The target is the probable chemoreceptor glutamine deamidase CheD from an Armatimonadota bacterium.

Target sequence: MCRNELNLQREDQALDDGIARMGEVVFSNQSMPVLRALGLGSCIGLCVLDPVLKLGCIAHIMLPESRSSKASTAPAKFADTTVEYIANEMRAKGAVKSRLRSAIVGGAQLFSFGEANERLDVGRRNAEVVKRMLKKAGIKLVAEDIGGSKGRTVILNTITGEVLVKQAGTQEYCLAKLS

Starting minibinder sequence: SKEIKKIFRKMFKSFLKYPDKDEGFELVKQEIIQIAELIMHEKDTGKEDIKLAEKFMKKFQRLFNKKAQ

The two are predicted to dock like this:
């Protein structure tokens, strides 16, 4: 087994690139106003913005429900805990809940397993839980691009409020302007 | 259980069909991780099936590492 000899300082810096990876939530700041989530298969890219503060985030949500009420070390791992985490973090950063606007992207089904398919349709289940939790939190869902069988990338520009979506092999399009 | 083994074998076969560094390879890799995590974290999944999923994920992890080289 080979040991990694790389400089660990570089790995810490690489995490500040505005990309929400699986299970992550990334928040915008002055130097990082454009956020992305790549490779959204059955995962949900949840965009949330306070359009007055120009403060937003993307969560790359993996699974519909946790087995326990404990938060994961990956804050977007479970849909049933991610929305509350975001609402709390946005409030701590000065956002106003009634101003929050959201959009969701992803939730595709890449594998078909026949008759056991409903339980393993992770994408549909993720989308259902995220929508339910957004409603519970009082966060307006402005638009969605959910389902299908193709991967997506989502881009949130927190300055303009634009949510851009790209499917493999297609041109980028504007899903919504969160305002 | 037989259903869980069938699911993982199907994913394993599908994963092996992708060439390294293909656009679809990363998406399929992420989906395999998600399905395995779902099985291990679903509240109705029995201990036997959790252990089975863990075994398959160790095998997948080795393959993910090999294809990344």
């Amino acid at each position: 087994m080979c040991r990694n000899e790389l400089n660990l300082q570089r790995e810490d810096q690489a995490l500040d690139d505005g990309i929400a990876r699986m299970g992550e939530v990334v928040f915008s700041n002055q130097s990082m106003p454009v956020l992305r989530a790549l490779g959204l298969g059955s995962c949900i890219g949840l965009c949330v913005l306070d359009p007055v503060l120009k403060l937003g985030c993307i969560a790359h949500i993996m699974l519909p429900e946790s087995r326990s009420s404990k938060a994961s070390t990956a804050p977007a791992k479970f849909a049933d805990t991610t929305v509350e985490y975001i609402a709390n973090e946005m409030r701590a950063k000065g956002a106003v809940k009634s101003r929050l606007r959201s959009a969701i992207v992803g939730g595709a089904q890449l594998f078909s397993f026949g008759e056991a398919n409903e339980r393993l349709d992770v994408g549909r289940r993720n989308a259902e839980v995220v929508k339910r939790m957004l409603k519970k939190a009082g966060i307006k869902l402005v638009a969605e691009d959910i389902g299908g069988s193709k991967g997506r990338t989502v881009i949130l520009n927190t300055i303009t409020g634009e949510v851009l979506v790209k499917q493999a092999g297609t041109q980028e399009y504007c899903l919504a302007k969160l305002s | 259980s037989k259903e869980i083994k069938k699911i993982f074998r199907k994913m394993f076969k599908s994963f092996l069909k992708y060439p390294d560094k293909d656009e679809g390879f990363e998406l399929v890799k992420q989906e395999i991780i998600q399905i395995a995590e779902l099985i291990m974290h679903e509240k109705d999944t029995g201990k036997e099936d959790i252990k089975l999923a863990e075994k398959f994920m160790k095998k997948f992890q080795r393959l993910f590492n090999k294809k990344a080289q």

All structures and outcomes described here are computational predictions, untested by experiment.

## Candidate 1: K10R

K10R left predicted binding about the same. In the binder's first helix, lysine had hydrogen-bonded to the backbone of target S112 and rested against F113. Arginine held neither contact, but binder H41 gained hydrogen bonds to the target backbone at E65 and S66, possibly compensating. The starting sequence remained the working design.

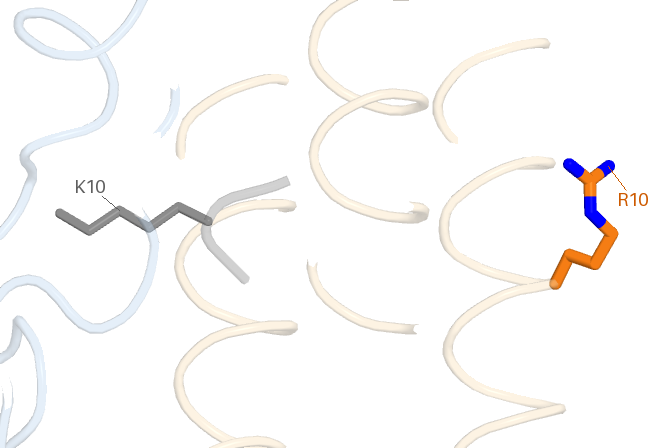
Binder substitution K10R, with the old side chain gray and the new one orange; target residues, blue in close-ups, are too distant to appear here. In every panel, a dashed line is a polar contact in that particular model; only those that persist from model to model count as bonds in the text.

## Candidate 2: E31D+L38D

E31D+L38D, in the second helix, was predicted to weaken binding and was dropped. Binder D31 preserved the glutamate's contacts. Binder D38 gained a salt bridge to target R125 but gave up leucine's contacts with L63, P64 and L120. Placing a charge against that nonpolar patch probably cost more than the bridge returned, although neither substitution was tested alone.

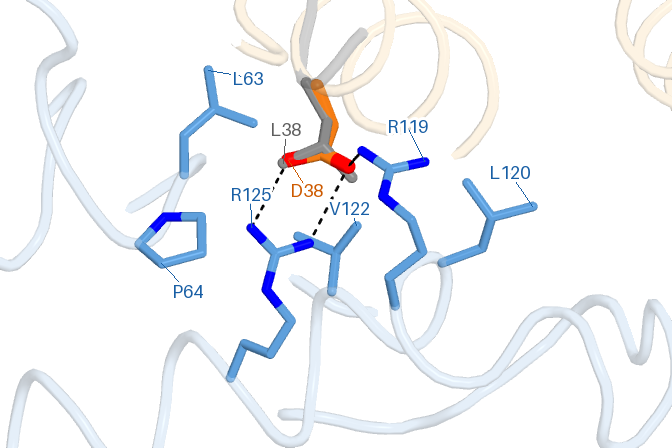
L38D among target L63, P64, L120, V122 and R125.

## Candidate 3: Q34V

With Q34V, the modelled interaction got much stronger. Glutamine in the second helix had hydrogen-bonded to target S42 and the M62 backbone, whereas valine sat against target V122. Binder K29 and I33 also picked up contacts with target L8.

A buried polar group must shed its water, so its hydrogen bonds do not always yield a net gain. A compact hydrophobic side chain may have suited this site better for that reason. Q34V entered the working design.

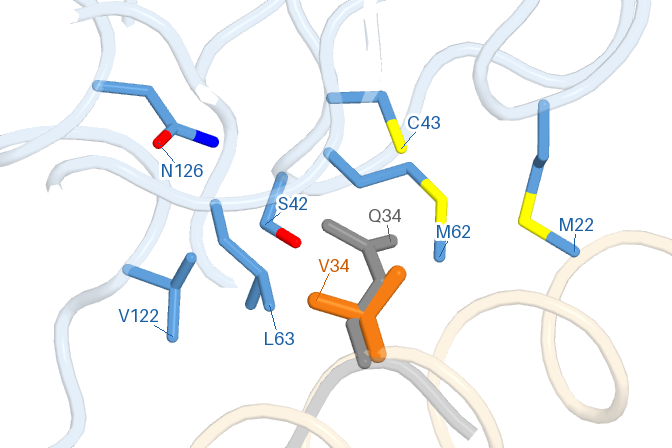
Q34V near target S42, C43, M62 and V122.

## Candidate 4: S14M

S14M made no appreciable difference to predicted binding and was not kept. Serine and methionine both touched target F111 from the first helix, so the longer side chain found no new partner. Elsewhere, added contacts with target F111 and F113 may have balanced those lost at L8.

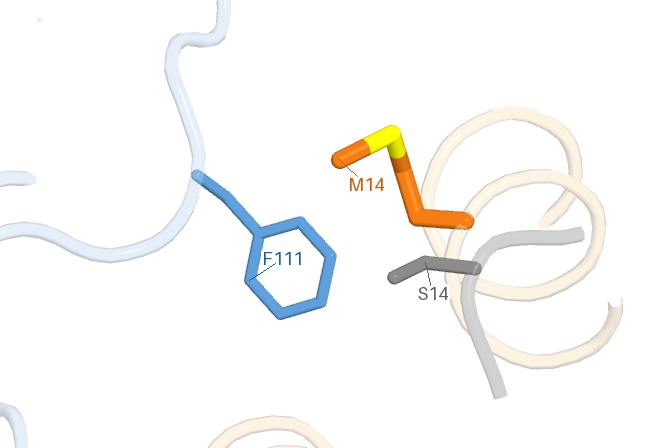
S14M beside target F111.

## Candidate 5: I7L+M11W+K29S

I7L+M11W+K29S was predicted to bind far worse and was rejected. Binder L7 kept target F113 but lost L120, and binder S29 lost the hydrogen bond to the backbone of target L8. Tryptophan at position 11 still met target F111 and F113, though its bulk may have fitted them poorly. Any of the three could have contributed.

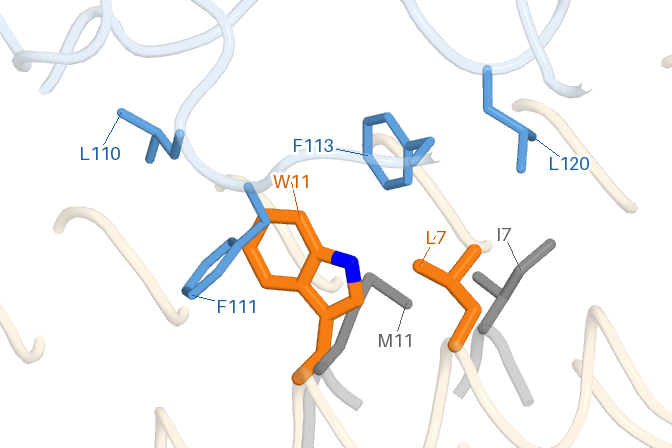
M11W and I7L near target L110, F111, F113 and L120.

## Candidate 6: E3Q+Q30R+E31I

The modelled interaction got weaker with E3Q+Q30R+E31I. Binder Q3 gained a contact with target A116, and binder R30 stayed against target M22. Isoleucine at position 31 still met target L110 and F111 but could not replace glutamate's hydrogen bonds to the S42 side chain and backbone. That loss is a plausible cause, and the working design stayed as it was.

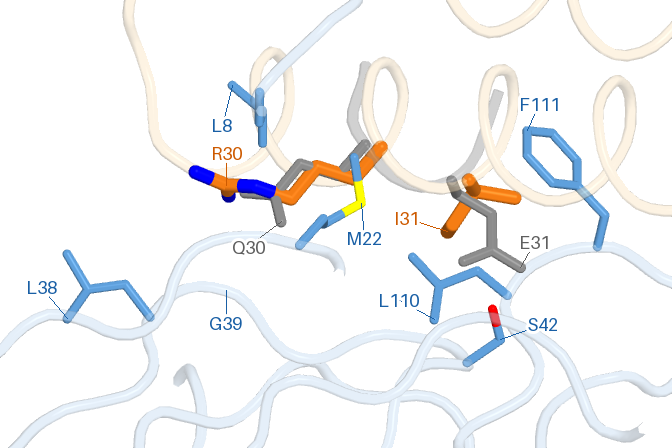
E31I and Q30R with target M22, S42, L110 and F111.

## Candidate 7: E37Q

Predicted binding held steady with E37Q, which was not adopted. The salt bridge from the second helix to target K77 became a hydrogen bond, and glutamine also touched target L63. A neutral polar partner apparently served that lysine about as well as a charged one.

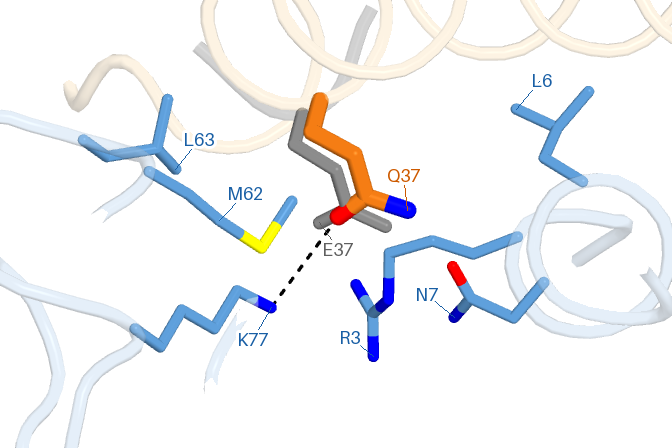
E37Q beside target M62, L63 and K77.

## Candidate 8: M11L+Q30G+F64V

M11L+Q30G+F64V was predicted to strengthen binding, and all three joined the working design. Binder L11 retained methionine's contacts with target F111 and F113. Glycine at position 30 largely let go of target M22, while valine in the third helix left target L8, Q9 and R10.

The binder shifted, bringing its I32 against target F111 and its I35 against both phenylalanines. A closer hydrophobic fit around these rings may explain the gain, but no single substitution can be credited.

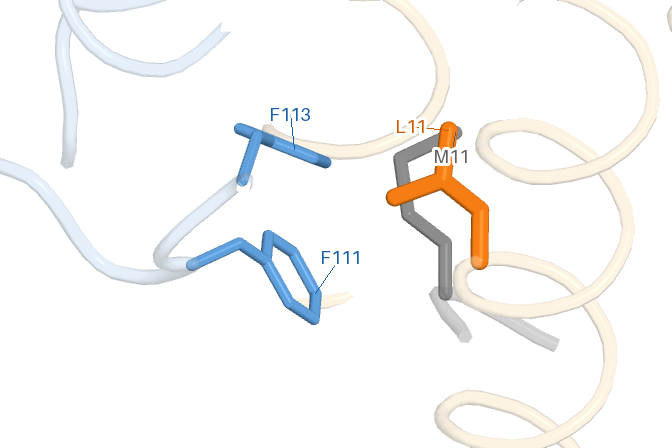
M11L against target F111 and F113.

## Candidate 9: I32W+I35Y+E42D

I32W+I35Y+E42D made the modelled interaction much weaker and was discarded. Binder W32 lost target F111. Binder Y35 also left that ring, despite gaining a hydrogen bond to the backbone of target L120. In the loop after the second helix, the shorter D42 lost the salt bridge to target R125 and the backbone hydrogen bond to R67. Oversized aromatics, the acid's reduced reach, or both could be responsible.

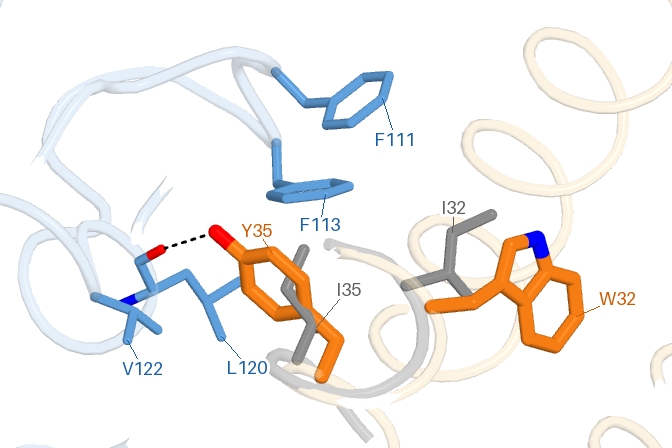
I35Y and I32W near target F111, F113, L120 and V122.

## Candidate 10: E42K

On its own, E42K was predicted to weaken binding, so glutamate stayed. The binder loop lost its salt bridge to target R125 and its backbone hydrogen bond to R67. Lysine also brought a positive charge toward several target arginines, suggesting that this edge of the interface prefers an acid long enough to reach R125.

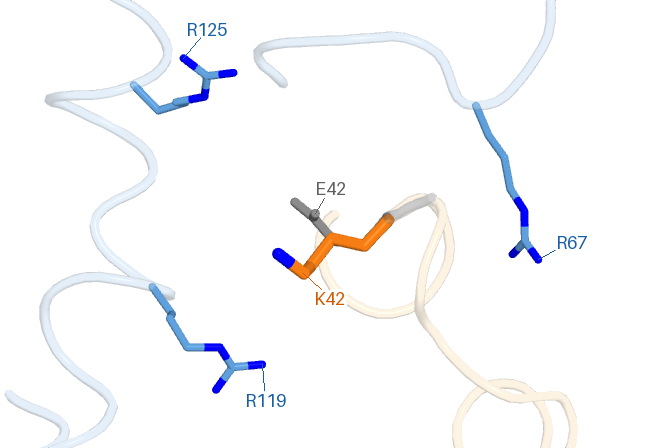
E42K near target R67, R119 and R125.

## Candidate 11: E3N+E31I+I35V

Predicted binding was far worse for E3N+E31I+I35V, which was set aside. Binder position 3 had little contact to lose. As in candidate 6, E31I removed the hydrogen bonds to target S42, and now the smaller V35 also lost target F111 and only grazed F113. The polar and hydrophobic losses probably added up.

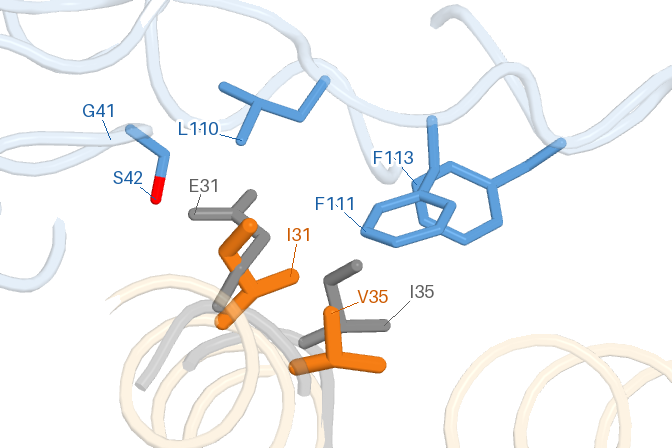
E31I and I35V with target S42, L110, F111 and F113.

## Candidate 12: L11A+L38I

L11A+L38I weakened the modelled interaction and was not retained. Alanine scarcely reached target F111 and lost F113. Isoleucine at position 38 kept target L63, P64 and V122 but missed L120, perhaps because it branches closer to the backbone than leucine. Both substitutions reduced hydrophobic contact, so either could have mattered.

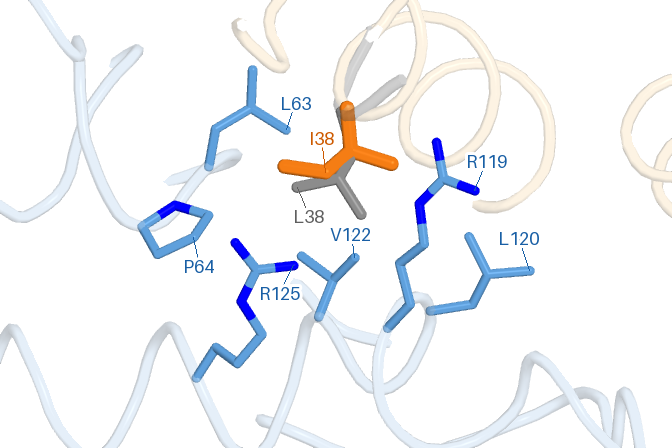
L38I among target L63, P64, L120 and V122.

## Candidate 13: K10P+L27A+E42N

K10P+L27A+E42N was predicted to weaken binding greatly. Proline, which tends to disrupt helices, lost the contacts with target S112 and F113. Alanine kept target G39 but lost L110 and G151, and asparagine gave up the salt bridge to target R125. The binder shifted, and a new salt bridge from its E23 to target K166 apparently could not offset these losses. None was carried forward.

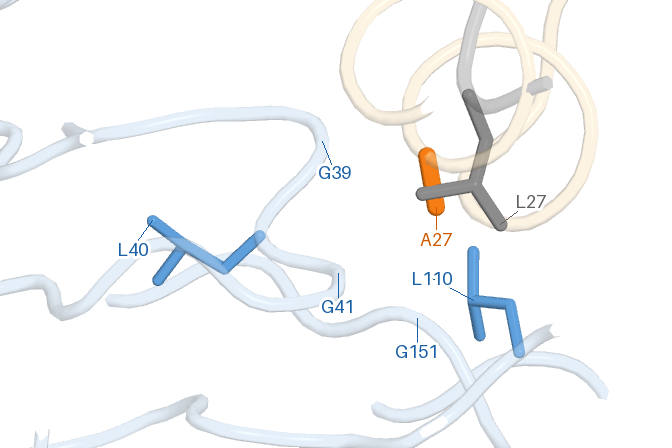
L27A beside target G39, L110 and G151.

## Candidate 14: L11A

L11A alone was predicted to bind worse, so leucine stayed. Alanine again lost target F113 and nearly all contact with F111, suggesting that the rings need a larger nonpolar partner here. This substitution could account for the decline in candidate 12, though that does not prove L38I harmless.

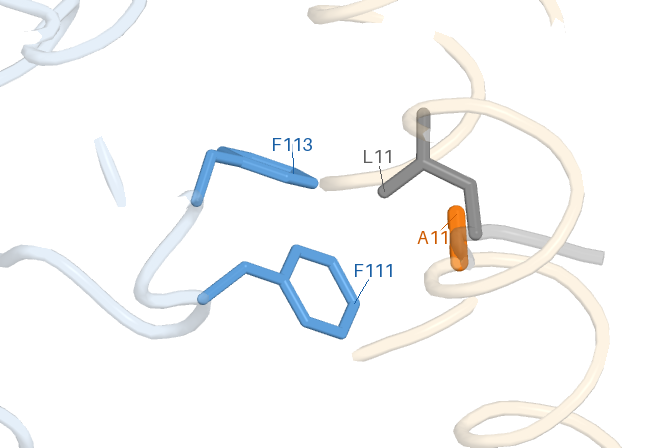
L11A facing target F111 and F113.

## Candidate 15: E37Q+K43P

The modelled interaction was essentially unchanged by E37Q+K43P, and neither was kept. Glutamine again replaced the salt bridge to target K77 with a hydrogen bond. Binder position 43 only brushed target R67 before and after, and its location in a loop may have made proline tolerable.

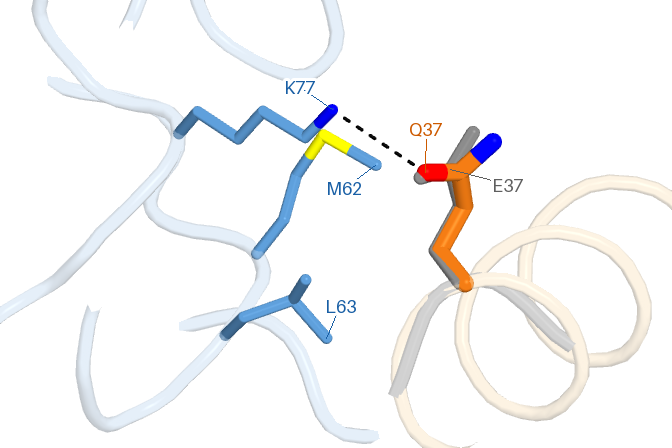
E37Q with target M62, L63 and K77.

## Candidate 16: M40I+A68R

M40I+A68R was predicted to bind better and became the working design. Methionine at the end of the second helix had only skimmed target R67, and neither I40 nor R68, in the binder's third helix, made a lasting target contact. Binder H41 gained a hydrogen bond to target K77, but the contacts do not clearly explain the improvement.

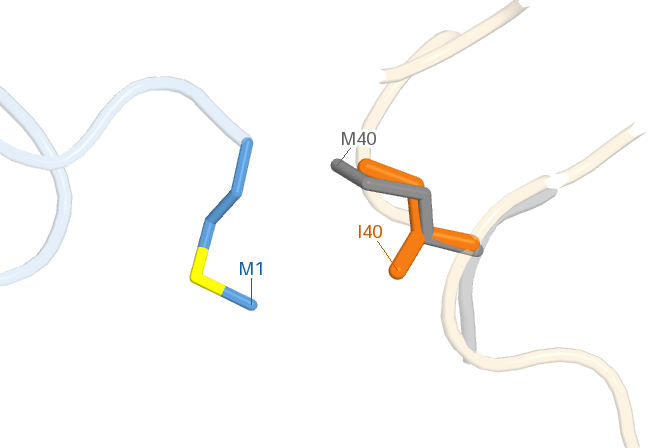
M40I with target M1.

## Candidate 17: I33E+E42N+E54K

With I33E+E42N+E54K, the modelled interaction got weaker, leaving the working design in place. Binder E33 lost most of isoleucine's contact with target M22. Binder N42 made a backbone hydrogen bond to target R67 but surrendered the R125 salt bridge. Position 54 had no stable target contact either way, making the other two substitutions the likelier causes.

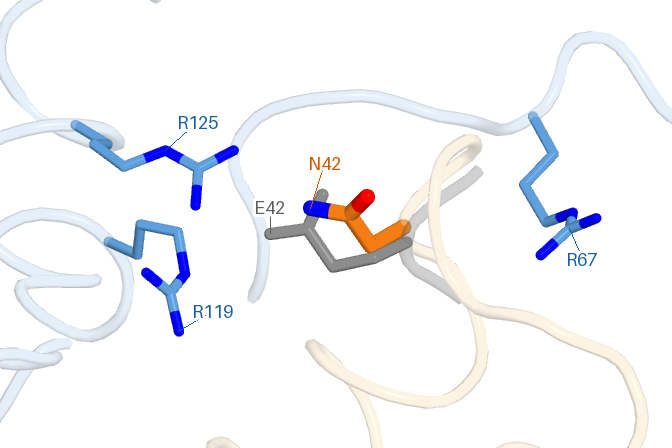
E42N near target R67, R119 and R125.

## The final design and what the predictions favor

The best design carried M11L+Q30G+Q34V+M40I+F64V+A68R. It was predicted to bind far better than the start, with a confidently modelled interface.

Final sequence: SKEIKKIFRKLFKSFLKYPDKDEGFELVKGEIIVIAELIIHEKDTGKEDIKLAEKFMKKFQRLVNKKRQ

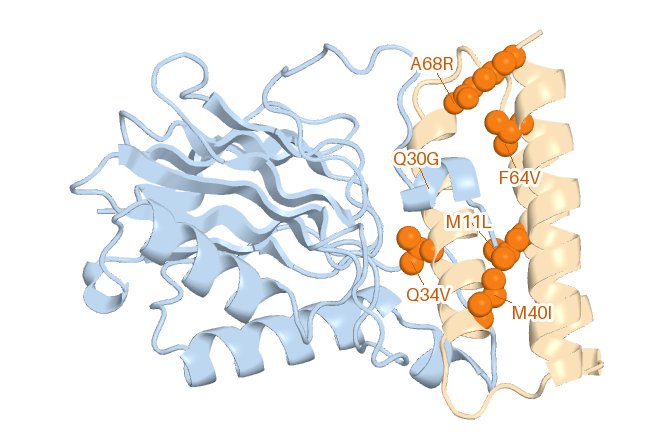
The final complex, with the target pale blue, the binder pale orange and the substituted side chains as orange spheres.

The predictions favor medium-sized aliphatic side chains around target F111 and F113, supplied by binder I7, L11, V28, I32 and I35. Binder L27 extends this surface to target L110, I33 to target M22, and L38 to target L63, P64, L120 and V122. At binder position 34, a compact valine in place of glutamine gave the clearest gain from a single substitution.

Among polar contacts, they favor binder E31 hydrogen-bonding to target S42 and binder E42 pairing with target R125. Binder position 37 can meet target K77 with either glutamate or glutamine, alongside binder H41.

The predictions argue most directly against alanine at binder position 11 and lysine at 42. Less certainly, because the evidence came from combined substitutions, they also disfavor large aromatics at 11, 32 and 35, smaller side chains at 27 and 35, acids at 33 and 38, isoleucine at 31, and proline within the first helix.